# Designing a minibinder for a carboxypeptidase regulatory-like domain-containing protein

The site on this target, a carboxypeptidase regulatory-like domain-containing protein, mixes positive and negative charges with hydrophobic side chains and exposed backbone. How can a 70-residue minibinder cover the greasy parts without stranding polar groups that lose their water?

Every structure here is computed, and each outcome comes from comparing predicted interfaces rather than from measurement.

Target sequence: MNKRIERCTMAAAMALGTLAFAGCLTTAQAAMPAVQHQGSVQYVSGGIGLDESESMKAAAKDYPLALTFAAQRDGKADYVADVAVTITDSHGKQVLRAESQGPYLLVKLPPGSYKVSATYNGKAQERAVNVQNSGTARAVFEWK

Starting binder: DNSDRPYRLILWKRDKNGRNKPDKVIGDFATLEEAEAKAKSLKLKPGEFLVIQDDNDPDGPYPLTERYKQ

Folding the sequences together gives this model.
């Protein structure tokens, strides 16, 4: 019988947790998009769907650079994708060029100063970011 | 006022190159169940999928997507 997959916890009585309760709560990391490479730069693009979005938000702390893309529409900030992203180092060298596949982009970069250019629907924005030896530099791009 | 309707149902498209893009807002709903019911009523073309955003996402302006398919 093909019952609809219940994505939520099957709670149990006092032997509570004998069911696969933890499975619903711990699936976030299993939904990560594939790591992509451009030269020596590793990156992950995605964040569409509940599991993927939560997994990427949780993983952001493990990346030196985390980018988020949104646009205003009818009074709300909606997540967007298909953002053309270019990252340039302090010497003017392009180290990444990618189109976002979802609202989140996580990038592994050596410590240093970078410029991030993001273009959505022909509108470009630029942010200077500093990648440290530890921690995560974060930038939110929002188009009106 | 959309603040009492935090669930936004959005049609997205995936092109032949795998690029995803939001296309249009279907509606804003007071509950997730209403947004899901609307989503189930829609017939989708090849490459179309639906996303539900929750404006009450505690991480600020990054709405939580609930599901997509087709």
């Amino acid at each position: 019988m093909n019952k609809r997959i219940e994505r939520c916890t099957m709670a149990a009585a006092m032997a509570l947790g004998t069911l696969a309760f933890a499975g619903c709560l711990t699936t976030a990391q299993a939904a990560m998009p594939a790591v992509q490479h451009q030269g020596s730069v590793q990156y992950v693009s995605g964040g569409i769907g509940l599991d993927e979005s939560e997994s990427m938000k949780a993983a952001a702390k493990d990346y030196p650079l985390a980018l988020t893309f949104a646009a205003q529409r009818d009074g709300k900030a909606d997540y967007v994708a298909d953002v053309a992203v270019t990252i340039t180092d302090s010497h003017g060298k392009q180290v990444l060029r990618a189109e976002s596949q979802g609202p989140y982009l996580l990038v592994k970069l050596p410590p240093g100063s970078y410029k991030v250019s993001a273009t959505y629907n022909g509108k470009a924005q630029e942010r200077a970011v500093n990648v440290q030896n530890s921690g995560t530099a974060r930038a939110v791009f929002e188009w009106k | 006022d959309n603040s009492d309707r935090p669930y936004r149902l959005i049609l997205w498209k995936r092109d032949k190159n795998g690029r995803n893009k939001p296309d249009k807002v279907i509606g804003d709903f007071a509950t997730l169940e209403e947004a899901e019911a609307k989503a189930k009523s829609l017939k989708l073309k090849p490459g179309e999928f639906l996303v539900i955003q929750d404006d009450n996402d505690p991480d600020g302006p990054y709405p939580l997507t609930e599901r997509y398919k087709q």

Each step mutates the working design, the best so far. Residues belong to the binder unless identified as the target's.

## The target's exposed strand

Problem 1. What does R8F+E36D do to the starting design?

Solution. It is predicted to be very harmful, leaving no reliable pose. R8, on strand 1, forms a salt bridge with target D78, hydrogen-bonds to target R73's backbone and packs against target K76 despite their like charges. Phenylalanine cannot supply those polar interactions, a likelier cause than the change at helical E36, which has no steady contact.

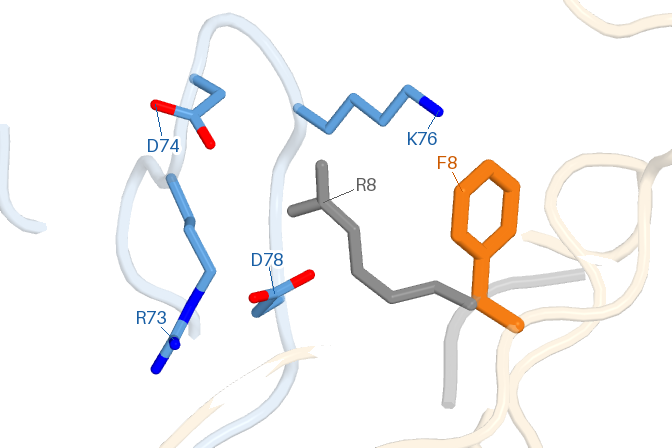
R8F beside target R73, D74, K76 and D78, with the old side chain gray, the new one orange and target residues blue. Only one of the repeated predictions is pictured each time, with dashes for its possible hydrogen bonds; the discussion ignores those that don't recur across predictions.

Problem 2. How does W12V+K21T fare?

Solution. A much weaker binder is expected, with no dependable placement. W12, on strand 1, covers target I48, Y79, V80 and A81, probably too broad a surface for valine. Shortening K21, on strand 2, may also cost its hydrogen bond to target N121.

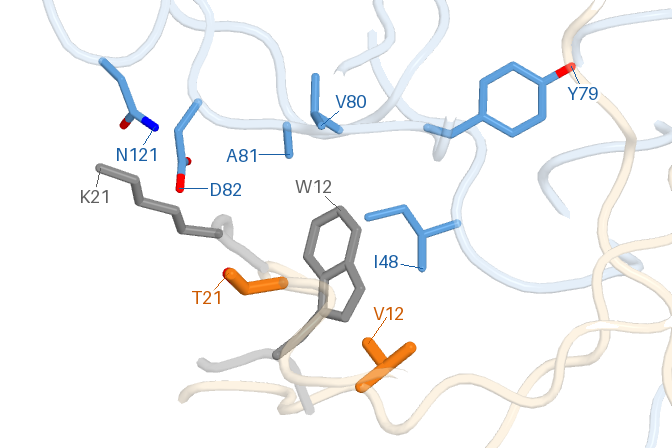
W12V+K21T with target I48, Y79, V80, A81, D82 and N121.

Problem 3. What follows from I10Y+D23Q?

Solution. The pair is predicted to be severely harmful, and the pose becomes uncertain. I10 rests against target D78, where tyrosine may be too bulky. D23 bonds to target R73 through its backbone, which glutamine retains, but the lost negative charge could matter.

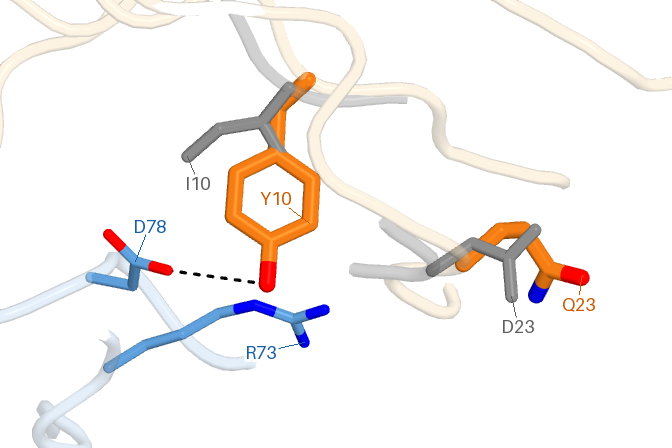
I10Y+D23Q with target R73 and D78.

Problem 4. What is the effect of D28P+Q53E?

Solution. This variant is expected to bind far more weakly and has no convincing pose. Proline removes the salt bridge from D28 to target K76 and may distort strand 2. Q53, on strand 3, hydrogen-bonds to target D78 and the backbone of target Y79; glutamate would set one acid against another.

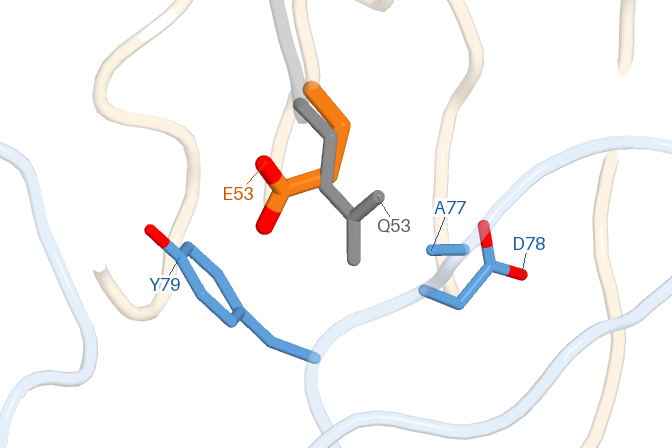
Q53E, laid onto the earlier pose, with target A77, D78 and Y79.

## Binder strands 2 to 4

Problem 5. What happens with N20D+P22V on strand 2?

Solution. It is predicted to be harmless but no improvement, so it is not kept. Both positions still pack, on target I48 and V80 respectively, although D20 lacks the hydrogen bond to target Q101's backbone. K21 trades target N121 for a salt bridge with target D82, and W12 loses target Y79. The changes may offset each other.

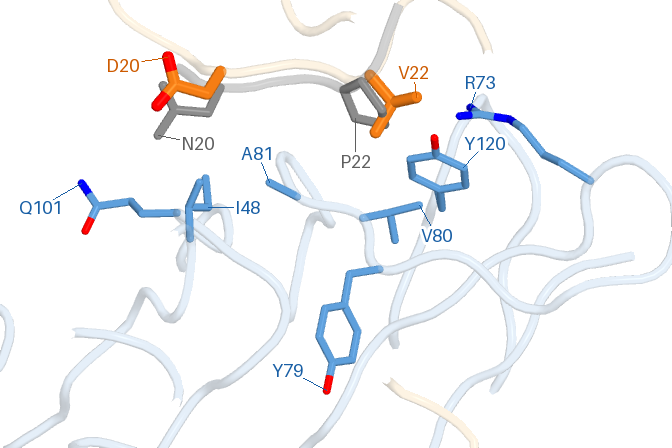
N20D+P22V with target residues including I48, V80 and Q101.

Problem 6. How does N2Q+Q53H compare?

Solution. Predicted binding is far weaker, without a trustworthy pose. Loop residue N2 only grazes target K76, so suspicion falls on position 53, where a rigid ring may miss glutamine's hydrogen bonds to target D78 and Y79.

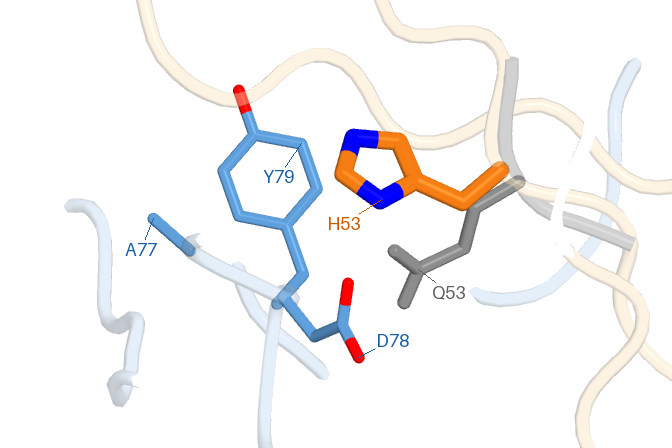
Q53H with target A77, D78 and Y79.

Problem 7. What does V25I+P63H do?

Solution. The result is expected to be a stronger binder and becomes the working design. On strand 2, the larger I25 extends packing from target R73 to D74. On strand 4, H63 replaces proline's packing on target Y79 with a backbone hydrogen bond, plausibly because it has the amide hydrogen proline lacks. Either could help, even as R19's salt bridge to target D82 and K21's bond to target N121 disappear.

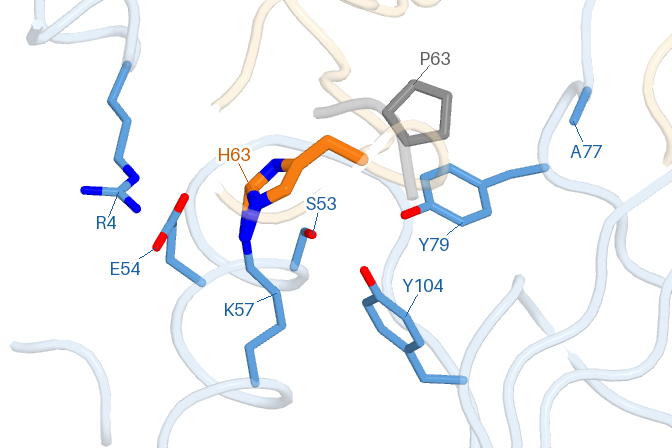
P63H with target residues including S53, E54, K57 and Y79.

## Around target K76 and I48

Problem 8. What comes of D28R+P61E?

Solution. The prediction is strongly harmful, with no settled pose. Arginine turns the attraction to target K76 into likely repulsion. P61 only brushes target A77 and Y79, but its rigidity may shape its loop.

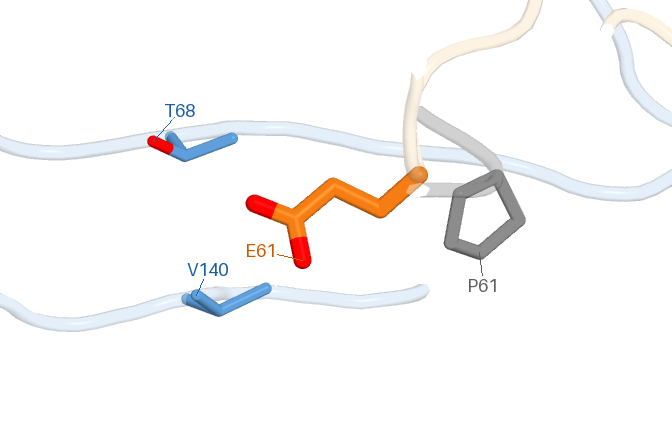
P61E with target T68 and V140.

Problem 9. What about R8M+L64F?

Solution. A far weaker binder is expected, with its position unresolved. Methionine is long but cannot replace R8's salt bridge or its hydrogen bonds, now to the backbones of target R73 and D74. On strand 4, phenylalanine may crowd leucine's place against target I48, Y79 and P103.

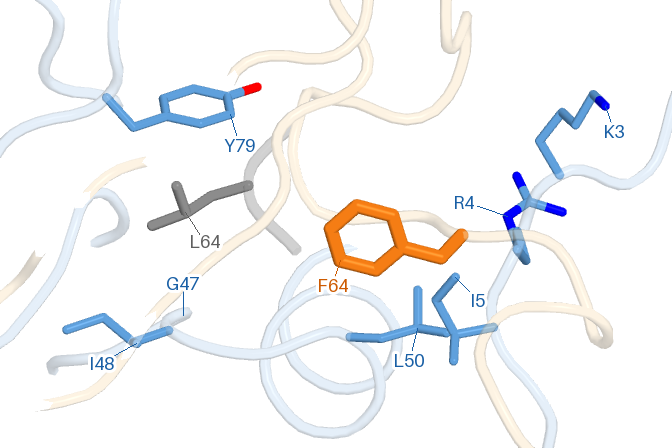
L64F, laid onto the earlier pose, with target residues including I48, L50 and Y79.

Problem 10. How does D28S+R67V turn out?

Solution. It is predicted to be very harmful. S28 loses target K76, while loop position 67 goes from no steady contact to skimming target I48. R5 loses its backbone bond to target K76, and R8 swaps the backbones of target R73 and D74 for that of A77. R19 regains target D82, apparently too little to compensate. D28 may therefore steady its neighbors' contacts.

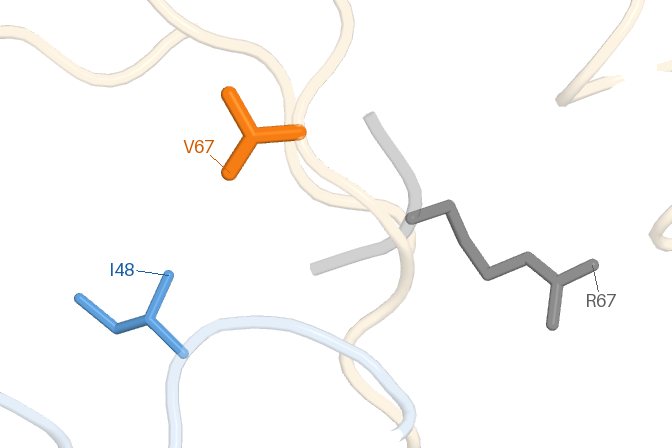
R67V with target I48, the old binder laid onto the new pose.

Problem 11. What does R8L+V51R change?

Solution. Binding is expected to be much weaker, and no credible pose emerges. Leucine cannot make R8's polar contacts. On strand 3, V51 lightly touches target I48, so arginine may also push a bulky charge toward hydrophobic surface.

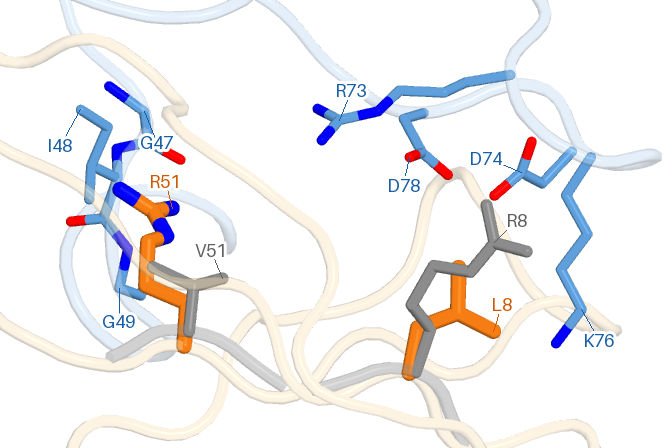
R8L+V51R, laid onto the earlier pose, with target residues including I48, R73 and D78.

## Binder strand 4 and the loops

Problem 12. What is the outcome of H63L+T65K?

Solution. The pair is predicted to be roughly neutral, and the working design stays. L63 gives up the backbone bond to target Y79 but packs on target L50, which loop position 65 still touches as lysine. R19 gains a salt bridge with target E99, perhaps helping to balance the loss.

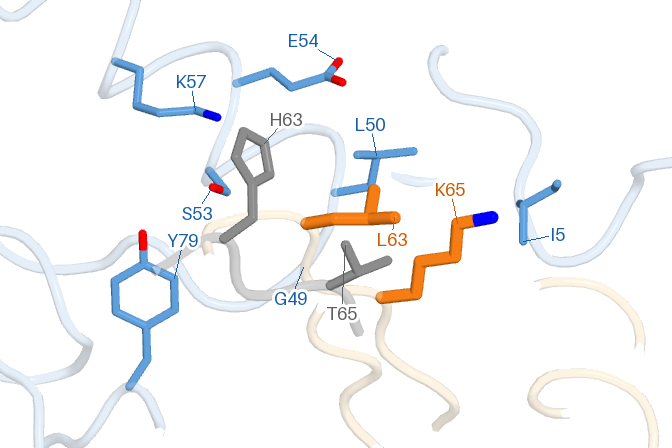
H63L+T65K with target residues including G49, L50 and Y79.

Problem 13. How does R19D+L64N perform?

Solution. It is expected to be a much weaker binder. On strand 2, D19 still touches target D82 but now shares its charge. Polar N64 abandons leucine's packing on target I48, Y79 and P103, and P22 loses target V80. Repulsion and lost hydrophobic burial could both contribute.

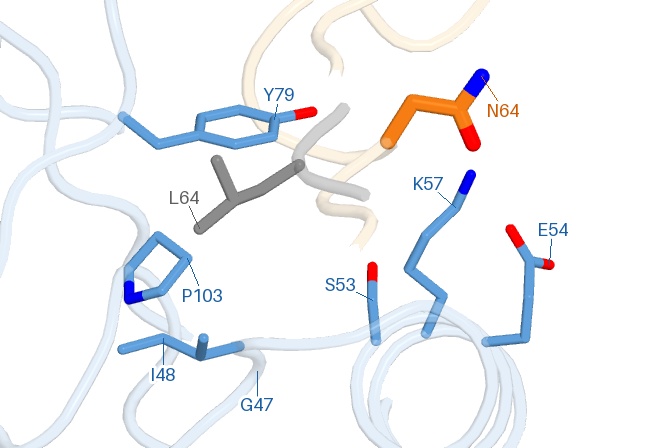
L64N with target residues including I48, Y79 and P103.

Problem 14. What results from R8K+D59K?

Solution. Severe harm is predicted, with no reliable pose. Lysine keeps R8's charge but lacks the branched guanidinium group that can bond to several partners. K59 might be expected to relieve the loop's repulsion from target E54, which suggests, without proving, that position 8 needs more than charge.

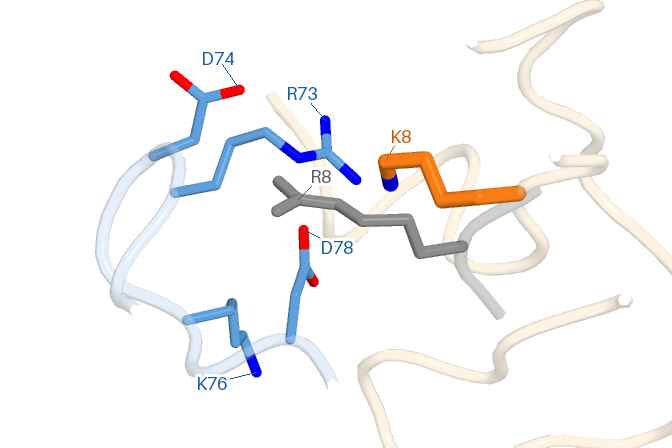
R8K with target R73, D74, K76 and D78.

Problem 15. What does D55Y+Y62R do?

Solution. It is predicted to be helpful and is carried forward. Loop residue Y55 loses the salt bridge to target K76, but packs on target K76 and A77 and hydrogen-bonds to A77's backbone and target D78, which Q53 no longer bonds to.

R62 gives up tyrosine's broad packing and its bonds to target Y79 and E142, retaining only glancing contacts. Meanwhile H63 gains packing on target I48 and Y79 and a backbone pairing with target L50. The benefit may come from Y55, this rearranged strand 4, or both.

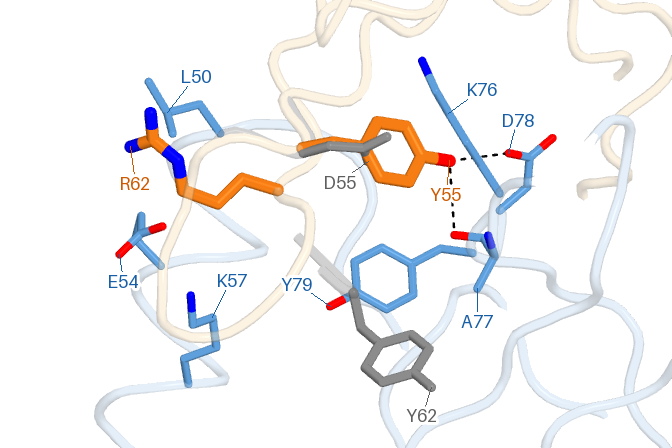
D55Y+Y62R with target residues including L50, K76, A77, D78 and Y79, the old binder laid onto the new pose.

Problem 16. What is the effect of R8W+P61F?

Solution. A far weaker binder is expected, lacking a dependable pose. Tryptophan cannot reproduce R8's network with target R73, D74 and D78. P61 now packs on target Y79 and bonds to it through the backbone, an arrangement phenylalanine may disturb.

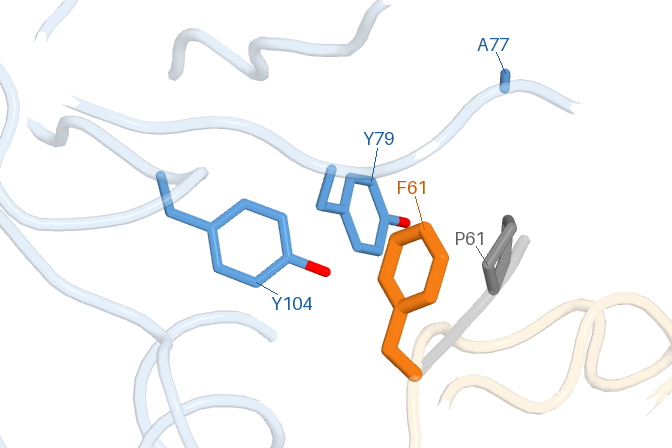
P61F, laid onto the earlier pose, with target A77, Y79 and Y104.

## What the target wants

The best design carries V25I+P63H and D55Y+Y62R. It has a confidently modelled interface and is expected to be a much stronger binder than the starting design.

Final binder: DNSDRPYRLILWKRDKNGRNKPDKIIGDFATLEEAEAKAKSLKLKPGEFLVIQDYNDPDGPRHLTERYKQ

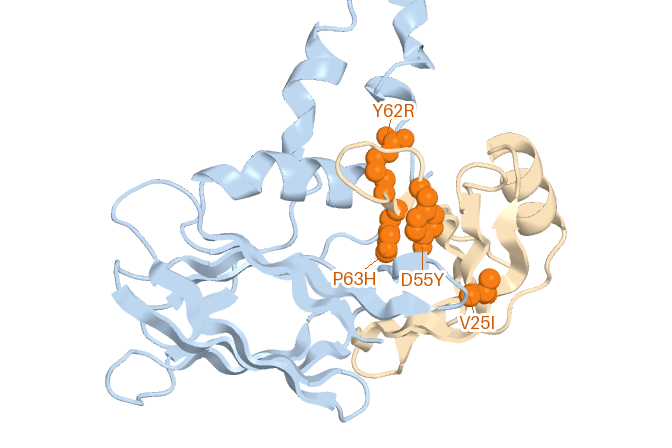
The final complex, with the target pale blue, the binder pale orange and changed side chains as orange spheres.

Mutations always come in pairs here, so individual preferences are inferences. Against target R73 to D78, the predictions favor arginine at 8, an acid at 28, glutamine at 53, compact hydrophobic residues at 10 and 25, and tyrosine at 55, able both to pack and to hydrogen-bond.

Around target I48, L50 and Y79 to A81, they favor a broad aromatic at 12, leucine at 64, proline at 61 and a residue at 63 whose backbone can donate a hydrogen bond. Positions 20, 22 and 65 appear more tolerant, and 62 need not stay aromatic.

The predictions argue against replacing R8, even with lysine, removing the charge at 28, shrinking W12, making position 64 polar, or placing acids opposite target D78 and D82.